The starting design was a helical minibinder of 94 residues, which rested its second and third helices against an antitoxin Xre/MbcA/ParS-like toxin-binding domain-containing protein from Burkholderiaceae.

Target sequence: MEDFPKGWEEVVKFMRTKWIDNDITRELSRRVSDPEIAVVIWGCMEDDSLPWLDYKMPAAGRKKPIDLLKSEKGRAEIRWILISNPWWPALGKRSEPN

Starting design: SKKEEFRKKVEEKMAELEKIVAKGVYSQKDRRDFKLKALAFLEYATEFAKSQKSKKKAKYLLKAVDQSFKASKKAKSLEEVLEILQNLQKELFA

Computed backbone of the complex, before any changes:
């Protein structure tokens, strides 16, 4: 599995257009050292971004995103999860606050 | 021109998205490929919108892209996402 999904650059470019300065994105930037990954997490999840960092992901053997983000191997895994997760856009179960 | 360059990229990505949905039954790879291509489509749509001569038109189209992205995040199927993006393409090229 490649460290970067094909098309990752376009995903990041698009998600940068959604990046805004708020309490969530400031904390996300603080906790997630890879700025591209932080941008994509925000674009995908918005208000769910911070809770997701501590979510024990079934698709990753119940590993938490925040723990995976500590290594390049784990960051690669996160990139693939962010583009592969069927809950976006195909899930339809996502609840939008506000 | 940049406008024509991005128009072609939008059209190419739409064709790729339509090809995936035409399968009717989707593997995990198909869903991953679709998501990547849908996001690339939205990026090229953004660049096409920015390339408009009219600032008013550009603002309108950028809002349409944003609304399509938000709607696609709530969609329940690849078919629904494709329809959202097809409608956006019609607006872009109107």
């Amino acid at each position: 599995m490649e460290d970067f999904p094909k098309g990752w650059e376009e995903v990041v470019k698009f998600m940068r257009t959604k990046w805004i300065d708020n309490d969530i994105t400031r904390e996300l930037s603080r906790r997630v050292s890879d700025p591209e990954i932080a941008v994509v997490i925000w674009g995908c999840m918005e208000d769910d971004s911070l809770p997701w960092l501590d979510y024990k992901m079934p698709a990753a053997g119940r590993k938490k995103p925040i723990d995976l983000l500590k290594s390049e191997k784990g960051r690669a895994e996160i990139r693939w999860i962010l583009i592969s997760n069927p809950w976006w856009p195909a899930l339809g179960k996502r609840s939008e606050p506000n | 021109s940049k406008k024509e360059e991005f128009r072609k990229k939008v059209e190419e990505k739409m064709a790729e998205l339509e090809k995936i949905v035409a399968k009717g039954v989707y593997s995990q790879k198909d869903r991953r490929d679709f998501k990547l291509k849908a996001l690339a489509f939205l990026e090229y749509a953004t660049e096409f919108a920015k390339s408009q001569k009219s600032k008013k038109k550009a603002k309108y189209l950028l809002k349409a892209v944003d609304q399509s992205f938000k709607a696609s995040k709530k969609a329940k199927s690849l078919e629904e996402v494709l329809e959202i993006l097809q409608n956006l393409q019609k607006e872009l090229f109107a």

Every structure and binding change here was predicted computationally, and none was observed in an experiment.

On the binder's second helix, Arg32, Lys35 and Leu36 gathered around target Ile83, while Leu39, Leu42 and Glu43 met target Phe14. On its third helix, Phe69 lay against a largely hydrophobic patch, flanked by salt bridges from Asp66 to target Lys18 and from Lys73 to target Glu46. This design began as the incumbent, meaning the best so far, on which each new design was built.

## Design 1: L36A+S72V

Binder Leu36 leaned on target Ile83, while Ser72, on the third helix, had no lasting partner. The prediction for L36A+S72V was strongly affinity-reducing. No reliable bound arrangement emerged. Alanine may have been too short to cover Ile83, but the two replacements were not separated.

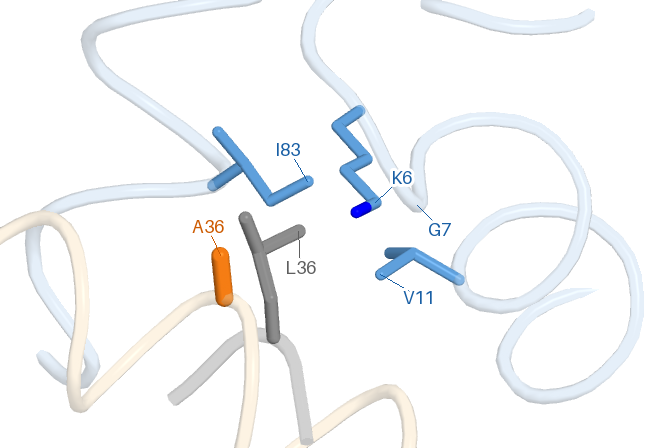
L36A near target Lys6, Gly7, Val11 and Ile83, with the old side chain gray, the new one orange and target residues blue. Only one of the repeated predictions is pictured each time, with dashes for its possible hydrogen bonds; the text goes by what most predictions agree on, which may be fewer bonds.

## Design 2: K73V

Besides pairing with target Glu46, binder Lys73 hydrogen-bonded to the backbone of target Gly43 and lay against Trp88. K73V was predicted to disfavor binding heavily. The binder could no longer be placed with confidence, probably because valine had neither the reach nor the charged tip for those interactions.

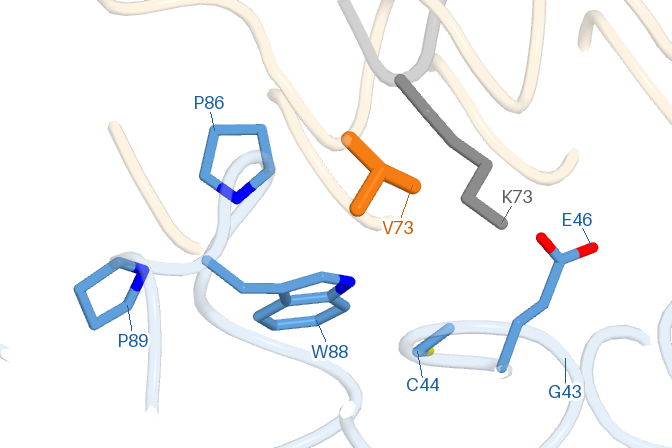
K73V with target Gly43, Glu46 and Trp88.

## Design 3: Y60R

Tyr60, on the binder's third helix, made no persistent contact with the target. Judged against the incumbent, the Y60R variant's modelled hold was neither firmer nor looser. Arginine found no partner either, which likely explained the indifference, and tyrosine stayed.

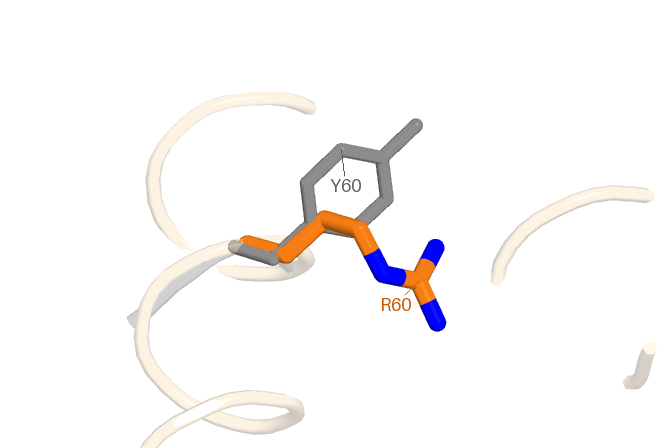
Y60R, with no target residue near enough to draw.

## Design 4: R32I

Binder Arg32 stretched along target Trp80, Ile83 and Ser84. R32I was computed to be sharply affinity-reducing, with no dependable placement on the target. Although this patch was partly hydrophobic, it may have needed a flexible, polar-tipped side chain more than a stiff, branched one.

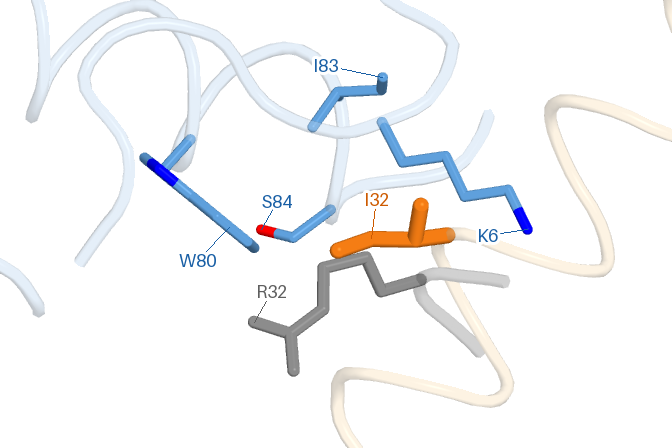
R32I beside target Trp80, Ile83 and Ser84.

## Design 5: E47M+F69G

Glu47, on the binder's second helix, only grazed target Lys13, whereas Phe69 nestled among target Phe14, Met15, Lys18 and Trp88. In the model, E47M+F69G strongly disfavored binding, and the complex was left uncertain. Removing the ring plausibly opened a hole in the interface, and glycine can weaken a helix, though E47M may have contributed.

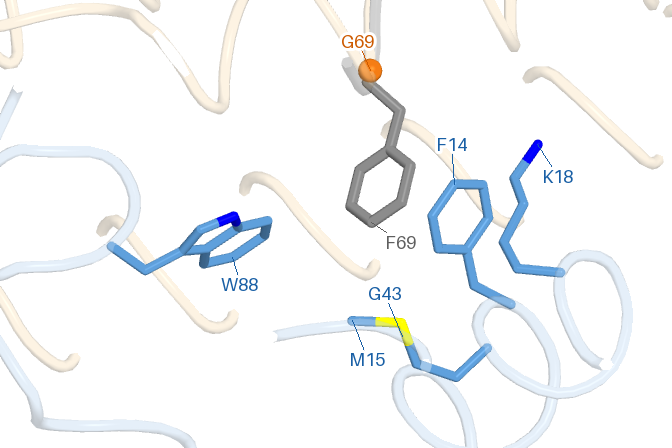
F69G, overlaid on the earlier design's pose, with target Phe14, Met15, Lys18 and Trp88.

## Design 6: A75L+L78Y

Ala75, in a binder loop, brushed target Pro89, and Leu78, on the fourth helix, had no regular contact. The predicted hold of A75L+L78Y was looser than the incumbent's. Both side chains had grown, so crowding was possible, but there was no trustworthy geometry to show it.

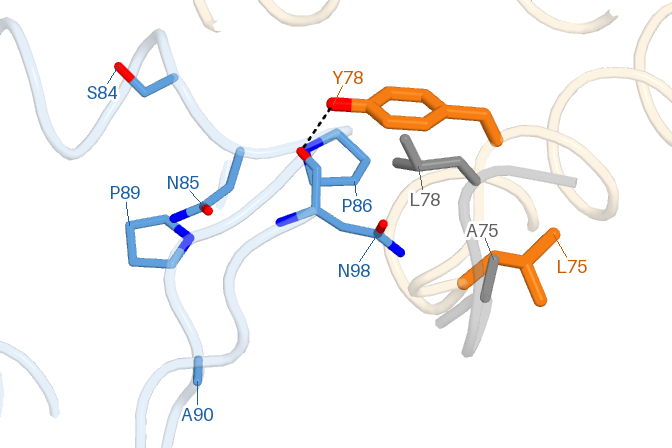
A75L+L78Y near target Pro86, Pro89 and Ala90.

## Design 7: Q28L+R32Q

Gln28, on the binder's second helix, scarcely reached target Ser84, while Arg32 lay across Trp80, Ile83 and Ser84 of the target. Q28L+R32Q was predicted to be affinity-enhancing and became the incumbent.

Gln32 kept arginine's packing partners and added a hydrogen bond to Ser84, while Leu28 made no stable contact. An amide suits a serine hydroxyl, and isoleucine had offered no such group. That made the new bond a reasonable explanation, although neither replacement was tried alone.

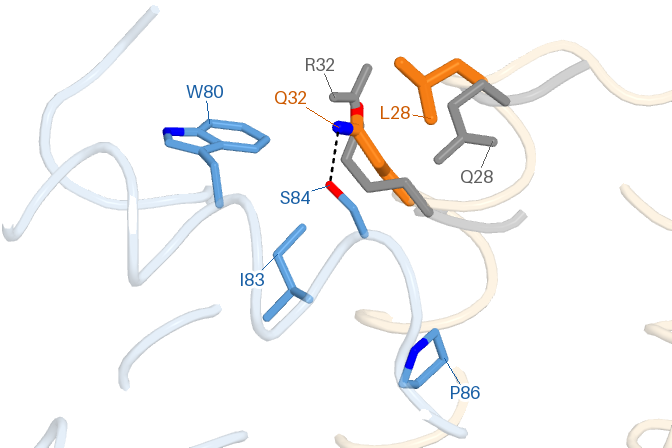
Q28L+R32Q with target Trp80, Ile83, Ser84 and Pro86.

## Design 8: L36V+K73M

In the new incumbent, binder Leu36 touched target Pro5, Lys6 and Ile83. Binder Lys73 kept its bonds to target Gly43 and Glu46 and rested on Cys44 and Trp87. L36V+K73M was computed to disfavor binding severely, and no convincing complex formed. Valine shortened one side chain and methionine removed the other's charge, so either could have been responsible.

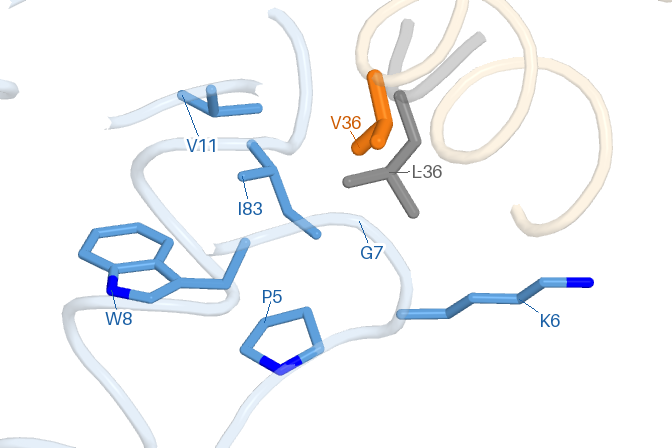
L36V among target Pro5, Lys6, Gly7 and Ile83.

## Design 9: T46M+K73Y

Thr46, on the binder's second helix, skimmed target Phe14 and Thr17, while Lys73 tied target Gly43 and Glu46 to the binder. Beside the incumbent, T46M+K73Y had a far looser modelled hold. Its position on the target was unresolved. Loss of the lysine's charged tip again fitted the result, with Met46's share unknown.

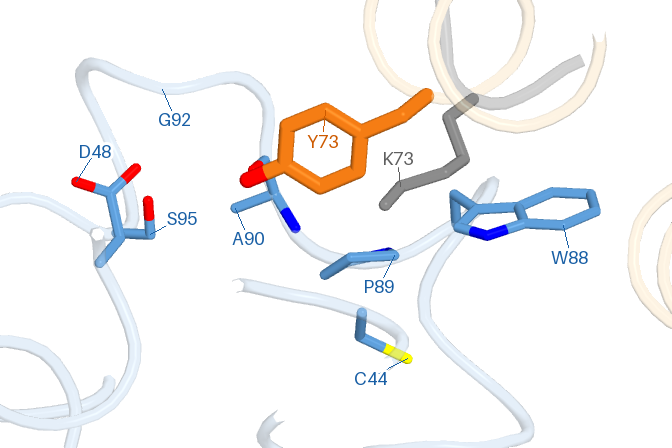
K73Y near target Cys44, Asp48 and Trp88.

## Design 10: A40M+S72V

Ala40, on the binder's second helix, sat against target Glu10, and Ser72 lightly touched target Trp87. A40M+S72V came out as affinity-enhancing in the prediction, and both replacements were carried forward.

Met40 reached target Gly7 as well as Glu10. Val72 pressed against target Trp88 and hydrogen-bonded to it through its own backbone. Binder Val81 also gained Trp88 and Glu43 gained Glu10, although binder Gln32 let go of target Trp80 and Ile83, and Leu36 of target Pro5. Added nonpolar surface at either site may have helped. Valine's acceptance here also cast suspicion on L36A in the first design.

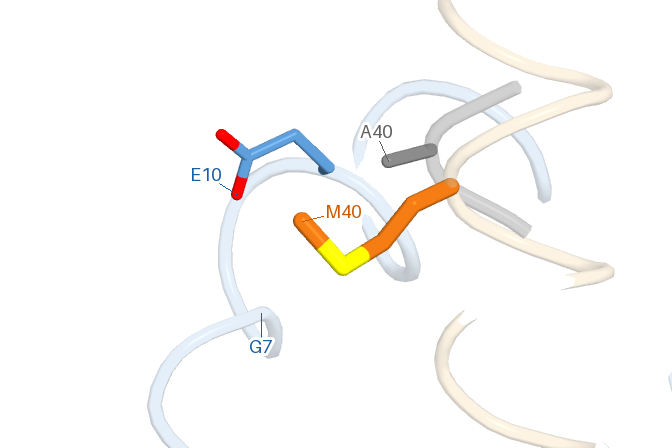
A40M beside target Gly7 and Glu10.

## Design 11: F69Y

Binder Phe69 now lay among target Phe14, Met15, Lys18 and Trp87. F69Y had a neutral influence on predicted binding and was not kept. Tyrosine retained the other partners but traded Trp87 for a hydrogen bond to the backbone of target Gly43, while binder Leu39 picked up Phe14. The gains and the loss apparently balanced.

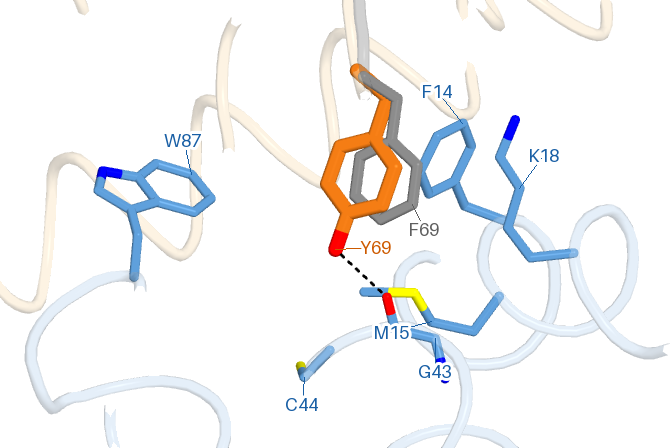
F69Y with target Phe14, Met15, Lys18, Gly43 and Trp87.

## Design 12: E43H

Binder Glu43 lay along target Glu10, Lys13 and Phe14, with a salt bridge to Lys13 and a hydrogen bond to the Phe14 backbone. The computed hold of E43H was looser than the incumbent's. Histidine still touched Glu10 and Lys13 but lost the polar bonds and Phe14, and binder Val72 stopped packing against target Trp88. The small ring seemingly offered too little in exchange.

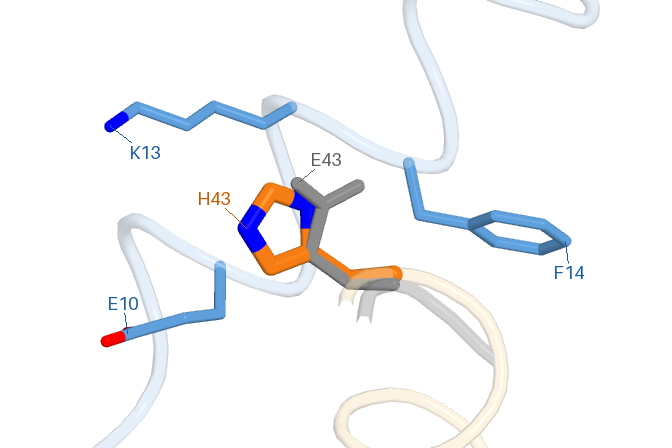
E43H beside target Glu10, Lys13 and Phe14.

## Design 13: E43L+A75L

This design replaced the same glutamate, the partner of target Lys13, along with binder Ala75, now at the fringe of target Trp88. The prediction for E43L+A75L was strongly affinity-reducing.

Leu43 still covered target Glu10, Lys13 and Phe14, without the polar bonds, and Leu75 grazed target Trp87. The binder shifted, however: its Leu39 swapped target Trp87 for Phe14, its Met40 left Gly7, and its Tyr44 lost a hydrogen bond to Glu10. Either leucine might have caused the move.

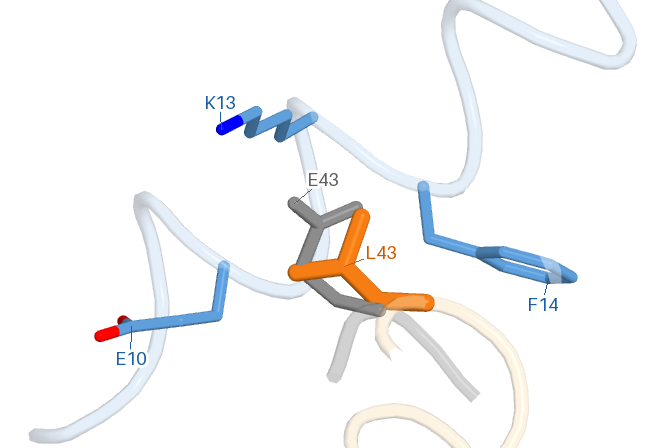
E43L with target Glu10, Lys13 and Phe14.

## Design 14: E43Y+F69W

Binder Glu43 and Phe69 both touched target Phe14, from different helices. E43Y+F69W was modelled as greatly disfavoring binding.

Tyr43 reached only target Glu10 and Lys13, and Trp69 exchanged target Trp87 for Trp88. Binder Val72 and Lys73 lost their hydrogen bonds to the target, and Lys73 also left Trp87. The bulky indole may have displaced its neighbors, though this pair alone could not establish that.

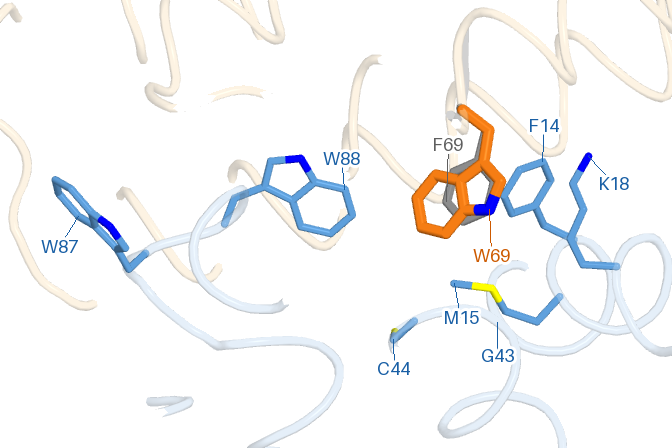
F69W among target Phe14, Met15, Lys18, Trp87 and Trp88.

## Design 15: A75L

Binder Ala75, in only glancing contact with target Trp88, was now replaced alone. Against the incumbent, the A75L variant's expected hold was far looser, and it found no well-defined seat. So slight a contact did not explain this, though perhaps the loop lacked room for leucine. The replacement could therefore have accounted for both earlier losses that included it.

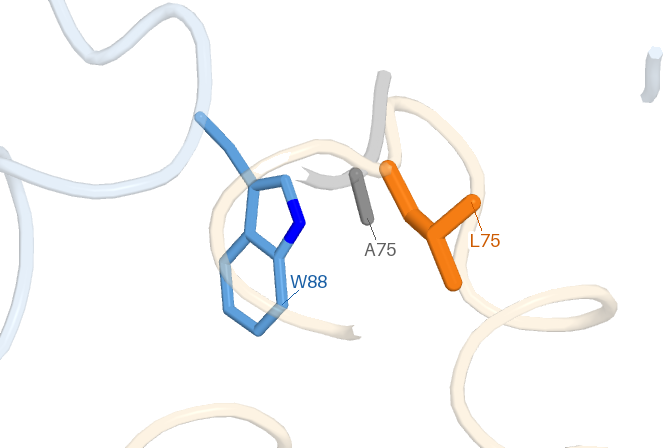
A75L beside target Trp88.

## Design 16: F69E+K76L

Binder Phe69 filled the patch around target Phe14 and Met15, while Lys76, in the binder's loop, just reached target Trp88 and Pro89. F69E+K76L was computed to be severely affinity-reducing, with no credible bound structure. Burying a carboxylate among nonpolar groups was the likelier cost, but K76L was not tested separately.

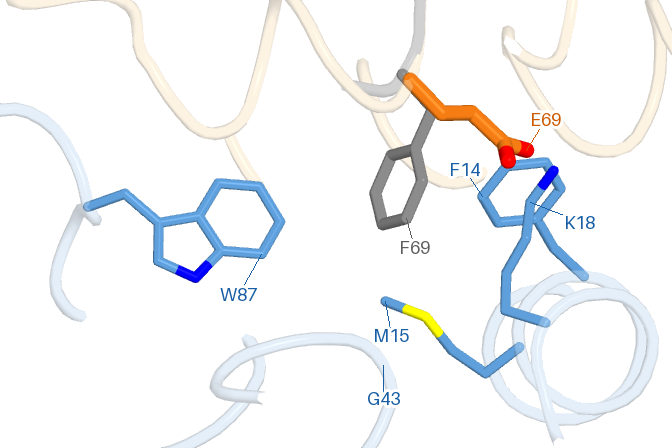
F69E, overlaid on the earlier design's pose, with target Phe14, Met15, Lys18 and Trp87.

## Design 17: E43Y

Binder Glu43, bonded to target Lys13 and the Phe14 backbone, was replaced with Phe69 left in place. E43Y was predicted to favor binding and became the incumbent.

Tyrosine gave up those polar bonds but spanned target Glu10, Lys13 and Phe14. Binder Leu28 and Arg31 gained target Pro86, and binder Leu78 gained target Trp88, while Leu36 left target Gly7 and Tyr44 lost its hydrogen bond to target Glu10. The broad ring and the added packing probably repaid the lost salt bridge, as histidine had not. This also implicated Trp69, alone or combined with Tyr43, in design 14.

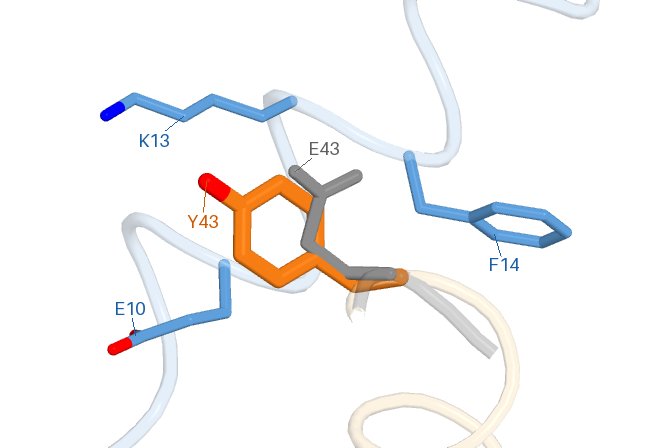
E43Y with target Glu10, Lys13 and Phe14.

## What the predictions favored

The best design overall carried Q28L+R32Q+A40M+E43Y+S72V. It was predicted to bind far better than the start, with a confidently modelled interface.

Final design: SKKEEFRKKVEEKMAELEKIVAKGVYSLKDRQDFKLKALMFLYYATEFAKSQKSKKKAKYLLKAVDQSFKAVKKAKSLEEVLEILQNLQKELFA

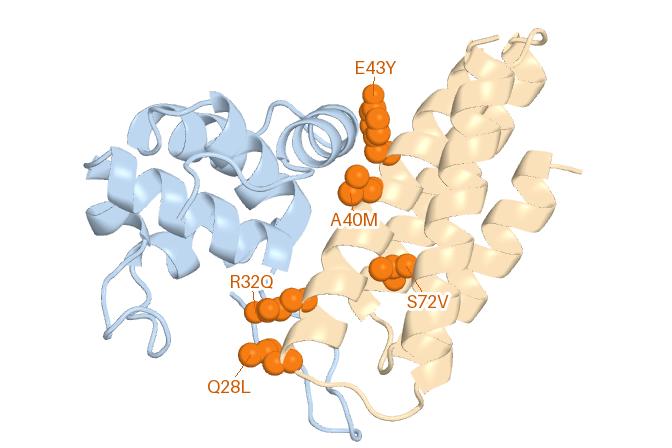
The whole final complex, with the target pale blue, the binder pale orange and side chains that differ from the start as orange spheres.

The predictions favored a binder that covered the target helix around Phe14 and the target loop bearing Trp87 and Trp88. Against the helix, they preferred tyrosine at binder position 43 and phenylalanine or tyrosine at 69, supported by nonpolar Leu39, Met40 and Leu42. Around target Trp88 lay the binder's hydrophobic Phe34, Val72, Leu78 and Val81.

Polar binder residues bordered this packing. Lys35 bonded to the target backbone, Asp66 paired with target Lys18, and Lys73 engaged target Gly43 and Glu46. Every design lacking Lys73 was predicted to bind far worse. Position 32 appeared to suit a flexible, polar side chain, though Gln32 helped only in a pair with Leu28, as did Met40 with Val72.

The predictions argued most directly against isoleucine at binder position 32, histidine at 43, valine at 73 and leucine at 75. Less certainly, because the evidence came from paired replacements, they also argued against shortening Leu36 or placing glycine, glutamate or tryptophan at 69.